Interviewer: The target is a PqqD family protein from a Rhodospirillaceae bacterium: MQHGRLLRNFAQKNQRFIVSEKKTYSRNPAVTETDIDDELFLVEPESEEVFYMDTVSAGLWRLLEEPASFQDIISVYSAAFPDSDSKQIENDLRKALDDLLERGLALE

The starting nanobody, numbered sequentially along its chain, is: QVQLVESGGGLVQAEGSLRLSCLVSGDIHIYLEYGWYRQAPGKQREFVARIGYRGGIKYADSVRGRFTISKDNSKKTLYLQMGSLQPEDTAVYYCRLNVFGTYWGQGTQVTVSS

Structure prediction before any mutation:
């Protein structure tokens, strides 16, 4: 395995958690959704990978029915979970959105 | 703590119409998706219609043009207006609500006779 290829993959992982609050995000229109036993699954058509959406990620996907900013998303989740720590909500959402972006399920 | 109660089902002649209602109760400030599903005897539950968070509406191909989904936020009620009903529309109809979990009603029977 070449050293440069390994370093590039590591660097890409370390930089994937950059969610800009000024940008809007949307669904990848090529992704299809399947609802099985009340669980949401997304299929990325190019790779044919199937991704399970936990409660946070499923809600995020539903909110992206139309383009939304990160602040819009935080506002909805904060209203839905008023007793929860707002910083924890923001952190969980950043991780979930970054994951959707990395997997190609959501677009900038 | 969230409850969904369907009403408006019954027996109707083919080509007839029914309006289903789903009353949502509980302390809910945000609704992510409202939907109607149905289950005929011996079949799996199937999608009928939904309204997304931003108001986008989707229908199953089998009901497009005949059914209309709507909601009244002041009454906390989801509706399904069903027209041009056919015997194959016979099923138990369920409303579904997604907040950050999935909630189902108990269902209301719709029977369409020829």
């Amino acid at each position: 395995m070449q050293h440069g290829r390994l370093l590039r993959n590591f660097a890409q992982k370390n930089q994937r958690f950059i969610v800009s609050e000024k940008k809007t995000y949307s669904r990848n229109p090529a992704v299809t959704e399947t609802d099985i036993d009340d669980e949401l699954f997304l299929v990325e058509p190019e790779s044919e990978e199937v991704f399970y959406m936990d409660t946070v990620s499923a809600g995020l996907w539903r909110l992206l029915e139309e383009p939304a900013s990160f602040q819009d998303i935080i506002s909805v989740y904060s209203a839905a979970f008023p007793d929860s720590d707002s910083k924890q909500i923001e952190n969980d959402l950043r991780k979930a959105l970054d994951d959707l972006l990395e997997r190609g399920l959501a677009l900038e | 703590q969230v409850q969904l109660v369907e009403s408006g089902g019954g027996l109707v002649q083919a080509e007839g119409s029914l309006r289903l209602s789903c009353l949502v109760s509980g302390d809910i400030h945000i609704y992510l998706e409202y939907g109607w599903y149905r289950q005929a005897p011996g079949k799996q539950r199937e999608f009928v219609a939904r309204i997304g968070y931003r108001g986008g509406i989707k229908y199953a191909d089998s009901v497009r043009g005949r059914f209309t989904i709507s909601k009244d936020n002041s009454k906390k009620t989801l509706y399904l207006q069903m027209g041009s009903l056919q015997p194959e529309d016979t099923a138990v109809y369920y409303c579904r609500l997604n907040v950050f979990g999935t909630y189902w009603g108990q269902g209301t029977q719709v029977t369409v006779s020829s």

Designer: Every structure and outcome here is a model's prediction, plausible but untested by experiment.

Interviewer: Do G52A and G55N together raise, lower or preserve binding?

Designer: They are predicted to lower it. Both CDR2 glycines graze the target's E65. A52 still does, while N55 loses touch, and the binder's R50 switches its salt bridge from the target's E33 to E65. Glycine allows backbone shapes that other residues resist, so the loop may be strained.

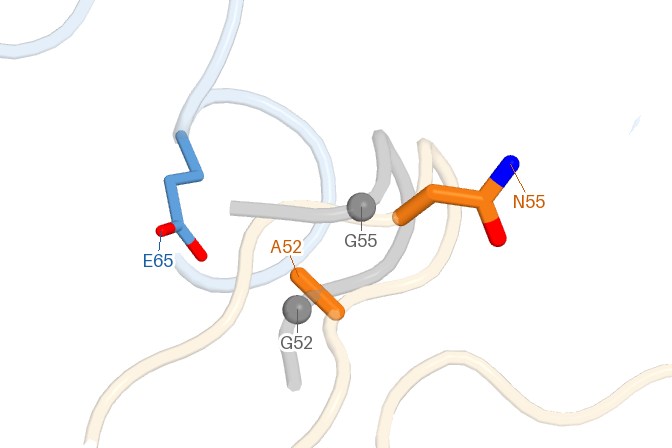
G52A and G55N near E65, with old side chains in gray, new ones in orange and target residues in blue. Only one of the repeated predictions is pictured each time, with dashes for its possible hydrogen bonds; only those that persist from model to model count as bonds in the text.

Interviewer: Would Y53F, R96G and F100S hurt how the binder sticks?

Designer: Yes, they're predicted to hurt badly, and the variant has no reliable placement. In CDR2, Y53 lies against the target's L63 and V76. In CDR3, R96 forms a salt bridge with the target's D35, and F100 nestles among G59, Y77, A80 and F81. Losing both a charge pair and a large hydrophobic side chain probably matters more than losing tyrosine's hydroxyl.

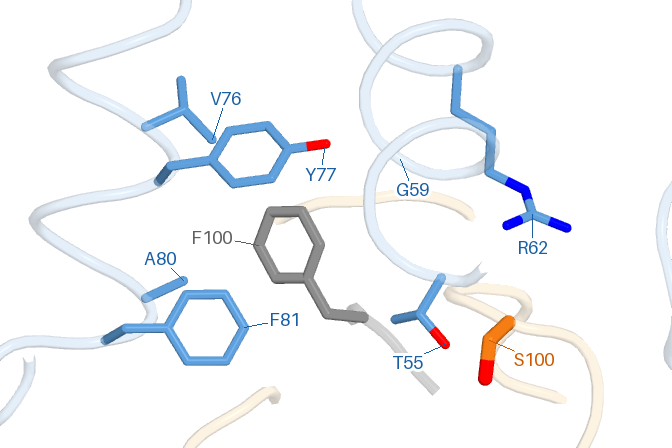
F100S laid onto the earlier pose, near the target's G59, Y77, A80 and F81.

Interviewer: Say we put H29F and I30S into CDR1. Gain, loss or no real change?

Designer: A large predicted loss. H29 brushes the target's A79 and I30 rests against it, but the model can't dock the variant with any certainty. A small polar serine may cover that nonpolar helix surface poorly, though the phenylalanine could also be responsible.

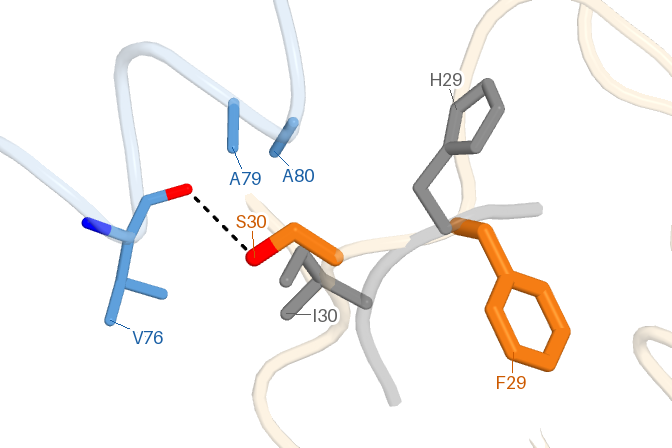
I30S and H29F beside the target's V76, A79 and A80.

Interviewer: Claim: the variant with E33W and F100L binds better than the working design. Agree or disagree?

Designer: Disagree; it is expected to bind far worse, and its position is uncertain. The binder's E33, in CDR1, lightly touches the target's R62, and tryptophan replaces its complementary charge with bulk. Leucine keeps position 100 hydrophobic but may fit the target's Y77 and F81 less well than a flat ring.

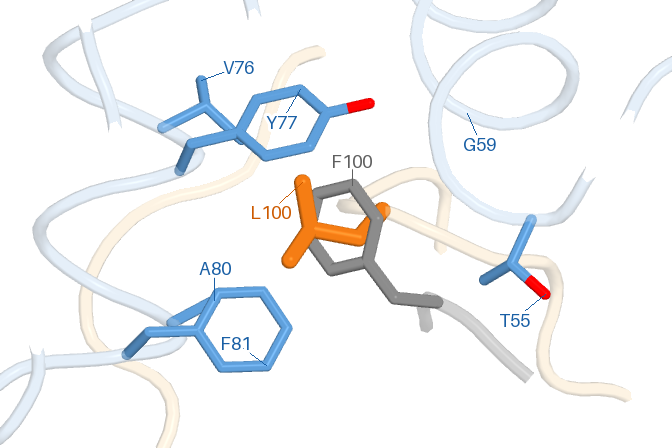
F100L among the target's G59, Y77, A80 and F81.

Interviewer: Which way do G52N, R96A and F100Y shift affinity?

Designer: Steeply downward, in the prediction. Alanine can't maintain the salt bridge to the target's D35, tyrosine brings a hydroxyl to a largely nonpolar patch, and asparagine replaces the glycine near E65. With no trustworthy complex, I can't separate their effects.

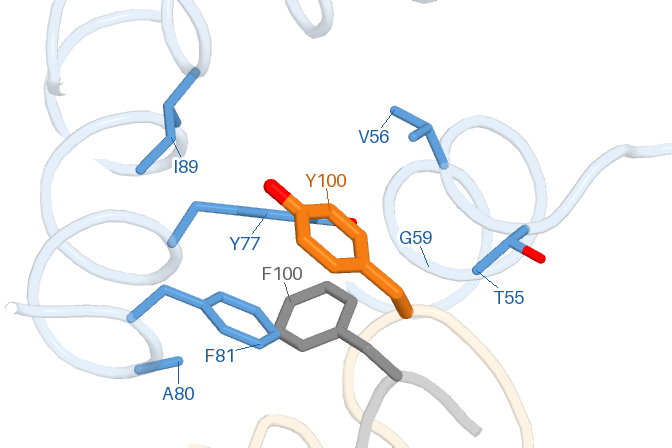
F100Y with the target's T55, Y77, A80 and F81.

Interviewer: Could I30V and V99N give the binder a tighter hold?

Designer: Yes, a much tighter predicted hold, and this variant becomes the working design. Where I30 meets only the target's A79, the smaller V30 sits against V76, A79 and A80. In CDR3, V99 has no lasting contact, whereas N99 just reaches the target's R62. The binder's R96 also no longer crowds that positive residue. A snugger fit and less repulsion could both contribute, but neither substitution is tested alone.

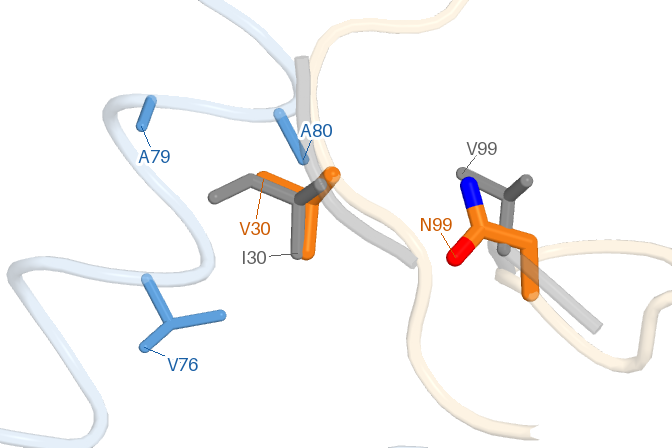
I30V and V99N, with the target's V76, A79 and A80.

Interviewer: Do G52I and T102F raise, lower or preserve binding?

Designer: They lower predicted binding sharply, leaving no dependable pose. T102, in CDR3, lies against the target's D38, and a large nonpolar ring is an unlikely partner for a carboxylate. Branched isoleucine may also be hard to accommodate at position 52.

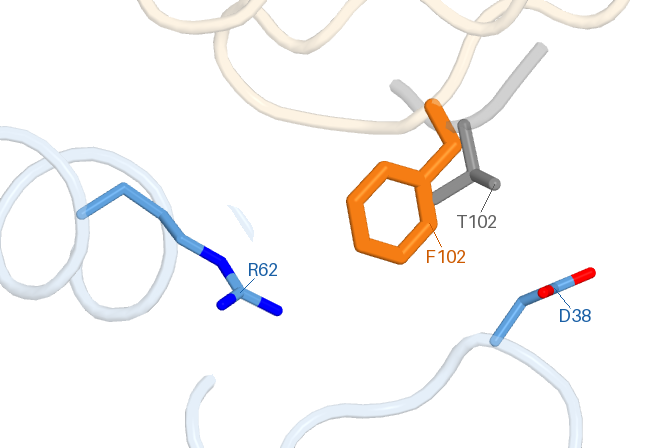
T102F near the target's D38 and R62.

Interviewer: Would G52H, G56R and F100E hurt binding?

Designer: Yes, they're predicted to hurt severely, and the model finds no convincing arrangement. G56, in CDR2, hydrogen-bonds through its backbone to the target's E65, and replacing both glycines may distort that loop. Glutamate at 100 would put a charge against the target's Y77, A80 and F81, where shedding water is costly.

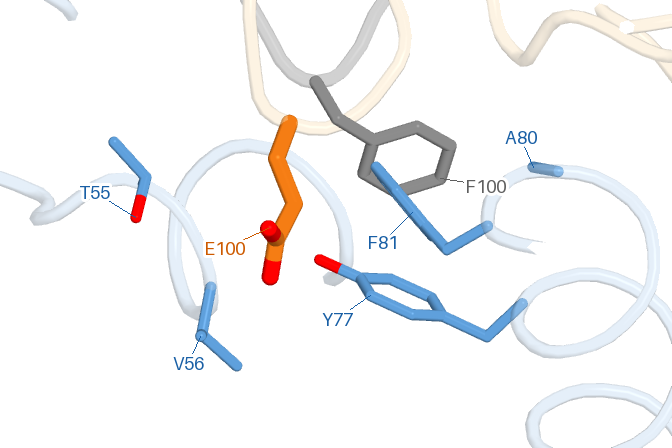
F100E beside the target's Y77, A80 and F81.

Interviewer: Suppose we introduce R50N and N99W. Gain, loss or no real change?

Designer: A heavy computed loss, with the binding mode left unresolved. R50, in CDR2, pairs with the target's E33, although it also sits near the like-charged R27. Neutral asparagine gives up attraction and repulsion alike. Tryptophan may be too bulky for the spot N99 occupies near the target's R62.

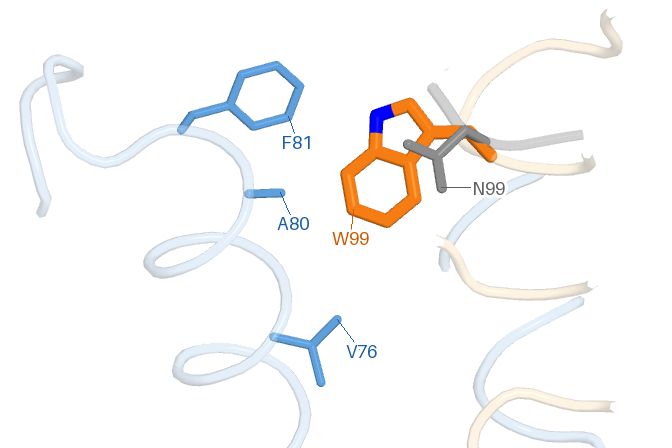
N99W with the target's V76, A80 and F81.

Interviewer: Claim: R50K with G52S makes a better binder. Agree or disagree?

Designer: Disagree; the model rates it far worse. K50 keeps the salt bridge to the target's E33 without crowding R27, S52 presses more closely against E65, and the binder's L32 picks up R62. The binder's R96 does come close to the target's R62 again, but the contacts don't explain so large a drop.

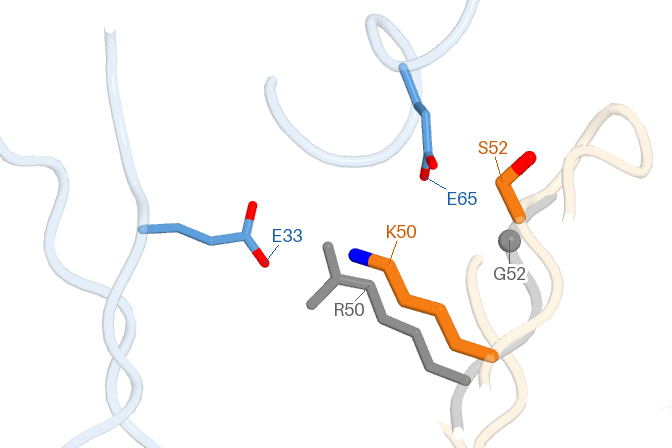
R50K and G52S near the target's E33 and E65.

Interviewer: Predict the direction in which H29S, V30I and I57T shift affinity.

Designer: Downward; affinity likely drops a long way. H29 leans on the target's P82, a contact serine loses. I30 only skims A79 and A80, where valine sits firmly, and T57 in CDR2 loses a faint touch on E65. The binder's Y53 also leaves the target's L63, and its R96 nears R62. The fit seems to loosen across both CDR1 and CDR2.

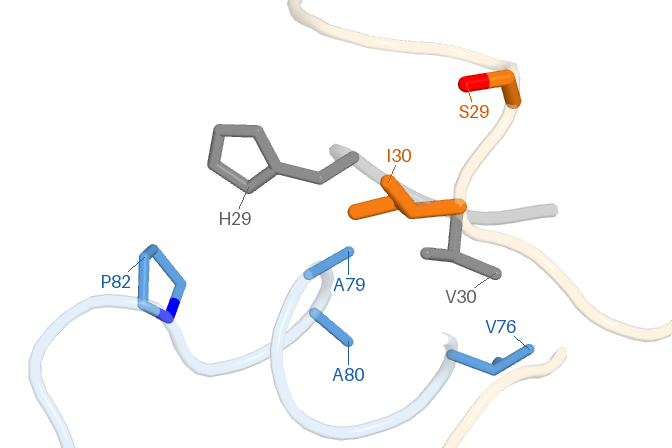
V30I and H29S by the target's V76, A79, A80 and P82.

Interviewer: Could H29W, R96Y and N98R tighten the hold?

Designer: No, the predicted hold is much looser. W29 loses the target's P82, and Y96 loses the salt bridge to D35. In CDR3, N98 rests against the target's R62; R98 stays there and pairs with D35 and D38, but sets positive charge beside positive charge. The binder's I28 gains P82 and F100 trades A80 for V56, while Y53 loses L63. The new salt bridges apparently can't compensate.

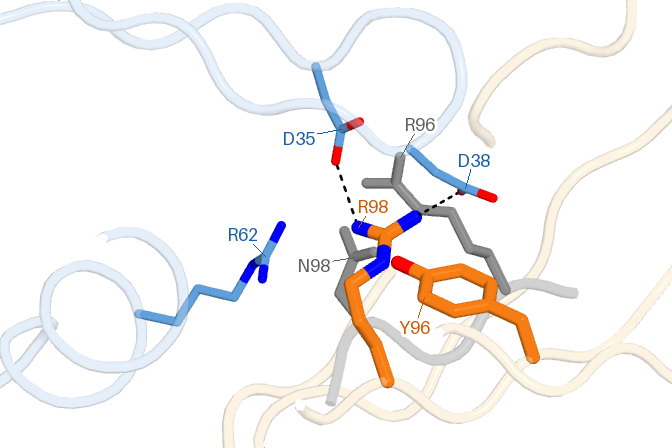
N98R and R96Y with the target's D35, D38 and R62.

Interviewer: Do V30I and Y53L raise, lower or preserve binding?

Designer: They should lower it. I30 keeps the target's A79 and A80 but misses V76. L53 keeps V76 but lacks tyrosine's reach to L63, and the binder's L32 loses L63 too. Both substitutions are hydrophobic, so the likely issue is shape, with less of the target's helical face covered.

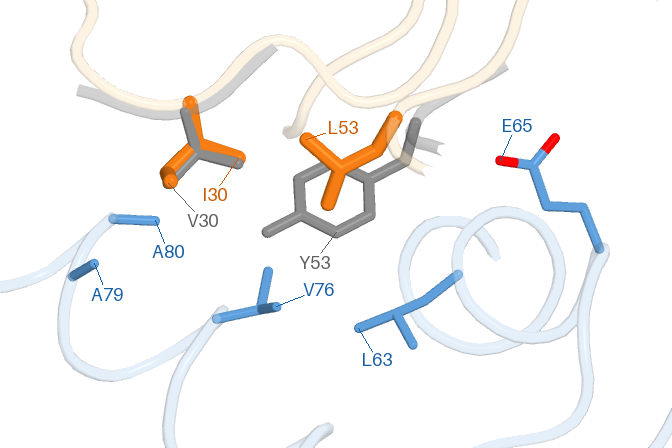
V30I and Y53L against the target's L63, V76, A79 and A80.

Interviewer: Would H29N, Y34L and G56A hurt how the binder sticks?

Designer: No, they should help, and all three carry into the working design. N29 exchanges histidine's contact with the target's P82 for a hydrogen bond to the backbone of A79. Near a helix end, such backbone groups are often free to pair with an amide. A56 gives up glycine's hydrogen bond to E65 but fits against E65 and E66. Position 34, in CDR1, has no stable target contact either way.

The binder's R50 gains a salt bridge to the target's E65, although its own E33 now approaches that acid and its framework W104 lies less closely against D38. The gain can't be assigned to one substitution.

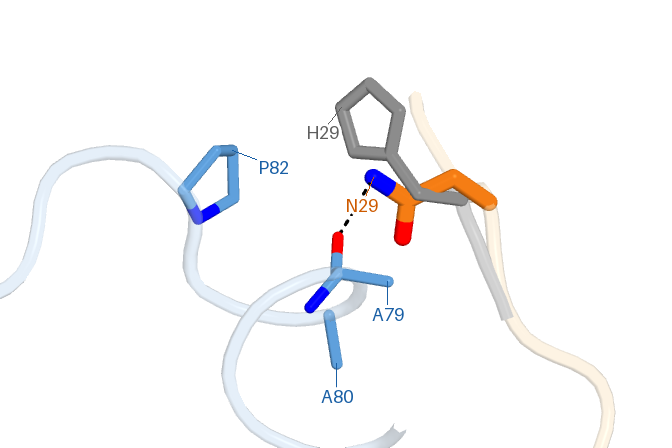
H29N beside the target's A79, A80 and P82.

Interviewer: Say we make N29S, Y53W and N98R. Gain, loss or no real change?

Designer: A large modelled loss, despite new contacts. W53 spreads over the target's L63, A68, D72 and V76 and hydrogen-bonds to L63's backbone, while the binder's L32 gains V76 and K58 pairs with E65. But S29 loses the bond to A79, and A56 slips off E65. R98 takes the target's D35 from the binder's R96 while sitting against R62. That rearrangement of charges may outweigh the larger ring's coverage.

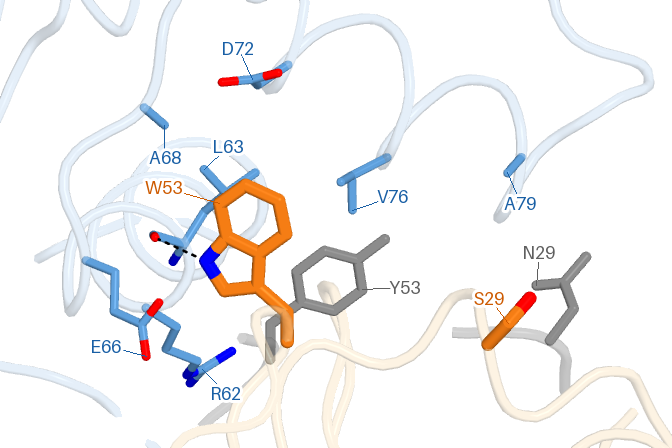
Y53W and N29S with the target's L63, A68, D72, V76 and A79.

Interviewer: Claim: N29F, Y31P and N99V improve on the working design. Agree or disagree?

Designer: Disagree; predicted binding is worse. F29 can't make asparagine's hydrogen bond to the target's A79, and the neighboring V30 loses A79 as well. N99 by now has a backbone hydrogen bond to the target's R62; V99 lacks it, and the binder's R96 edges toward R62. Position 31 stays out of contact, though proline could reshape CDR1, where I28 gains the target's P82. The lost hydrogen bonds are a plausible cause.

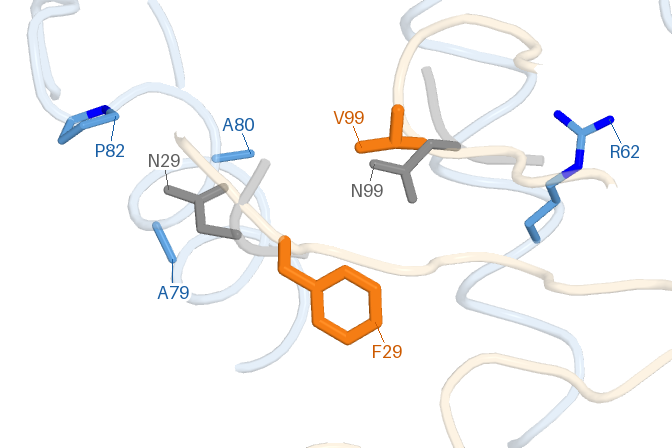
N29F and N99V near the target's R62, A79, A80 and P82.

Interviewer: In which direction do R96E and F100D move affinity?

Designer: Downward, and likely by a lot. R96 bridges to the target's D35 and D38, whereas E96 shares their charge and makes no lasting contact. F100 touches the target's T55, Y77, A80 and F81, but short, charged D100 retains only F81. N99's bond to R62 also disappears. CDR3 appears to lose its electrostatic and hydrophobic anchors together.

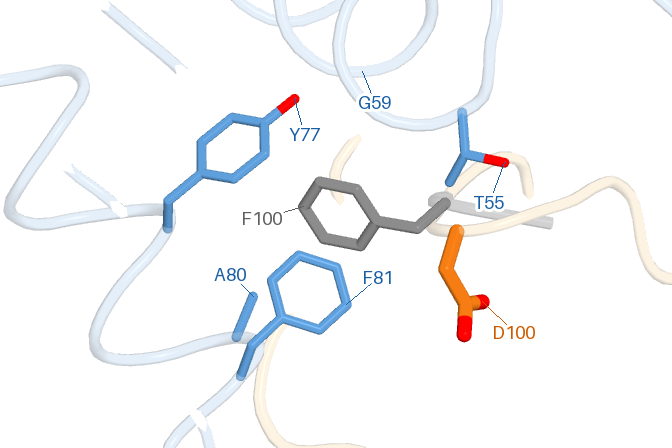
F100D among the target's T55, Y77, A80 and F81.

Interviewer: Could V30E and G52Q give a tighter hold?

Designer: No, the model expects a far looser one and can't settle on a pose. Glutamate would put a charge where valine meets the methyl groups of the target's A79 and A80. Glutamine adds a long side chain near E65, where the binder's loop may need glycine.

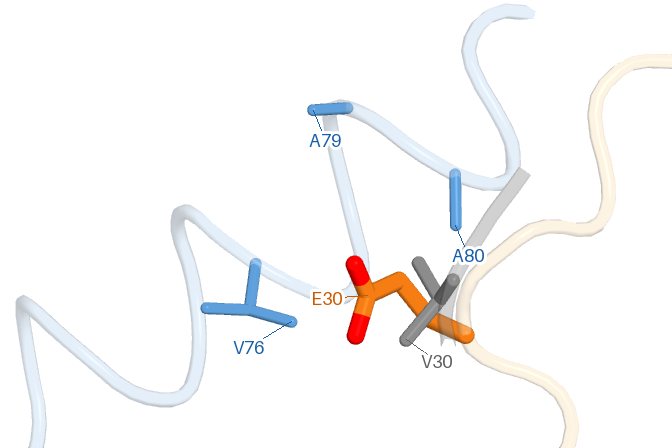
V30E by the target's V76, A79 and A80.

Interviewer: Which design comes out best overall?

Designer: The one carrying H29N, I30V, Y34L, G56A and V99N. Its predicted binding is far better than the starting design's, and its interface is modelled with confidence.

Its sequence is: QVQLVESGGGLVQAEGSLRLSCLVSGDINVYLELGWYRQAPGKQREFVARIGYRGAIKYADSVRGRFTISKDNSKKTLYLQMGSLQPEDTAVYYCRLNNFGTYWGQGTQVTVSS

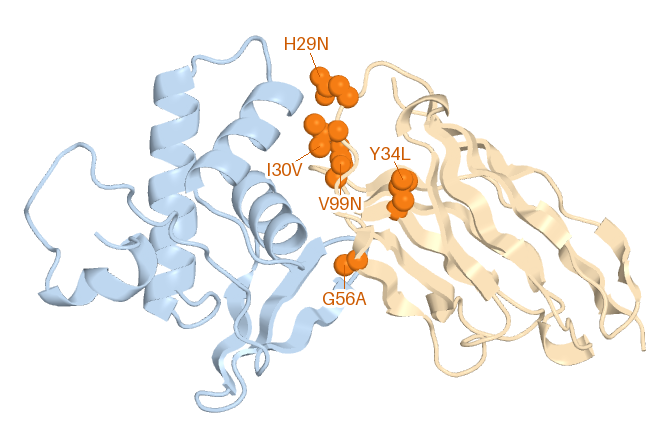
The final complex, with the target in pale blue, the binder in pale orange and side chains that differ from the start as orange spheres.

Interviewer: What does this target want from a binder?

Designer: The predictions favor well-fitted nonpolar side chains over its helices: phenylalanine at binder position 100 against the target's Y77, A80 and F81, compact valine at 30 against A79 and A80, leucine at 32 against G59 and L63, and tyrosine at 53 across L63 and V76.

Around those, they favor arginine at 96 for the target's D35 and D38, with T102 and W104 also meeting D38, and arginine at 50 for E65. Neutral asparagines suit 98 and 99, beside the target's R62, and 29, by the backbone of A79. In CDR2, R54 bonds to the target's backbone at L63 and E66, and a small alanine at 56 fits against E65 and E66.

They disfavor charged or small polar residues at 30 and 100, extra positive charge beside the target's R62, and removing the arginine at 96. Every variant that replaces the binder's G52 also fares worse. Because the substitutions always come in groups, these preferences are inferences, and extra contacts alone don't ensure better predicted binding.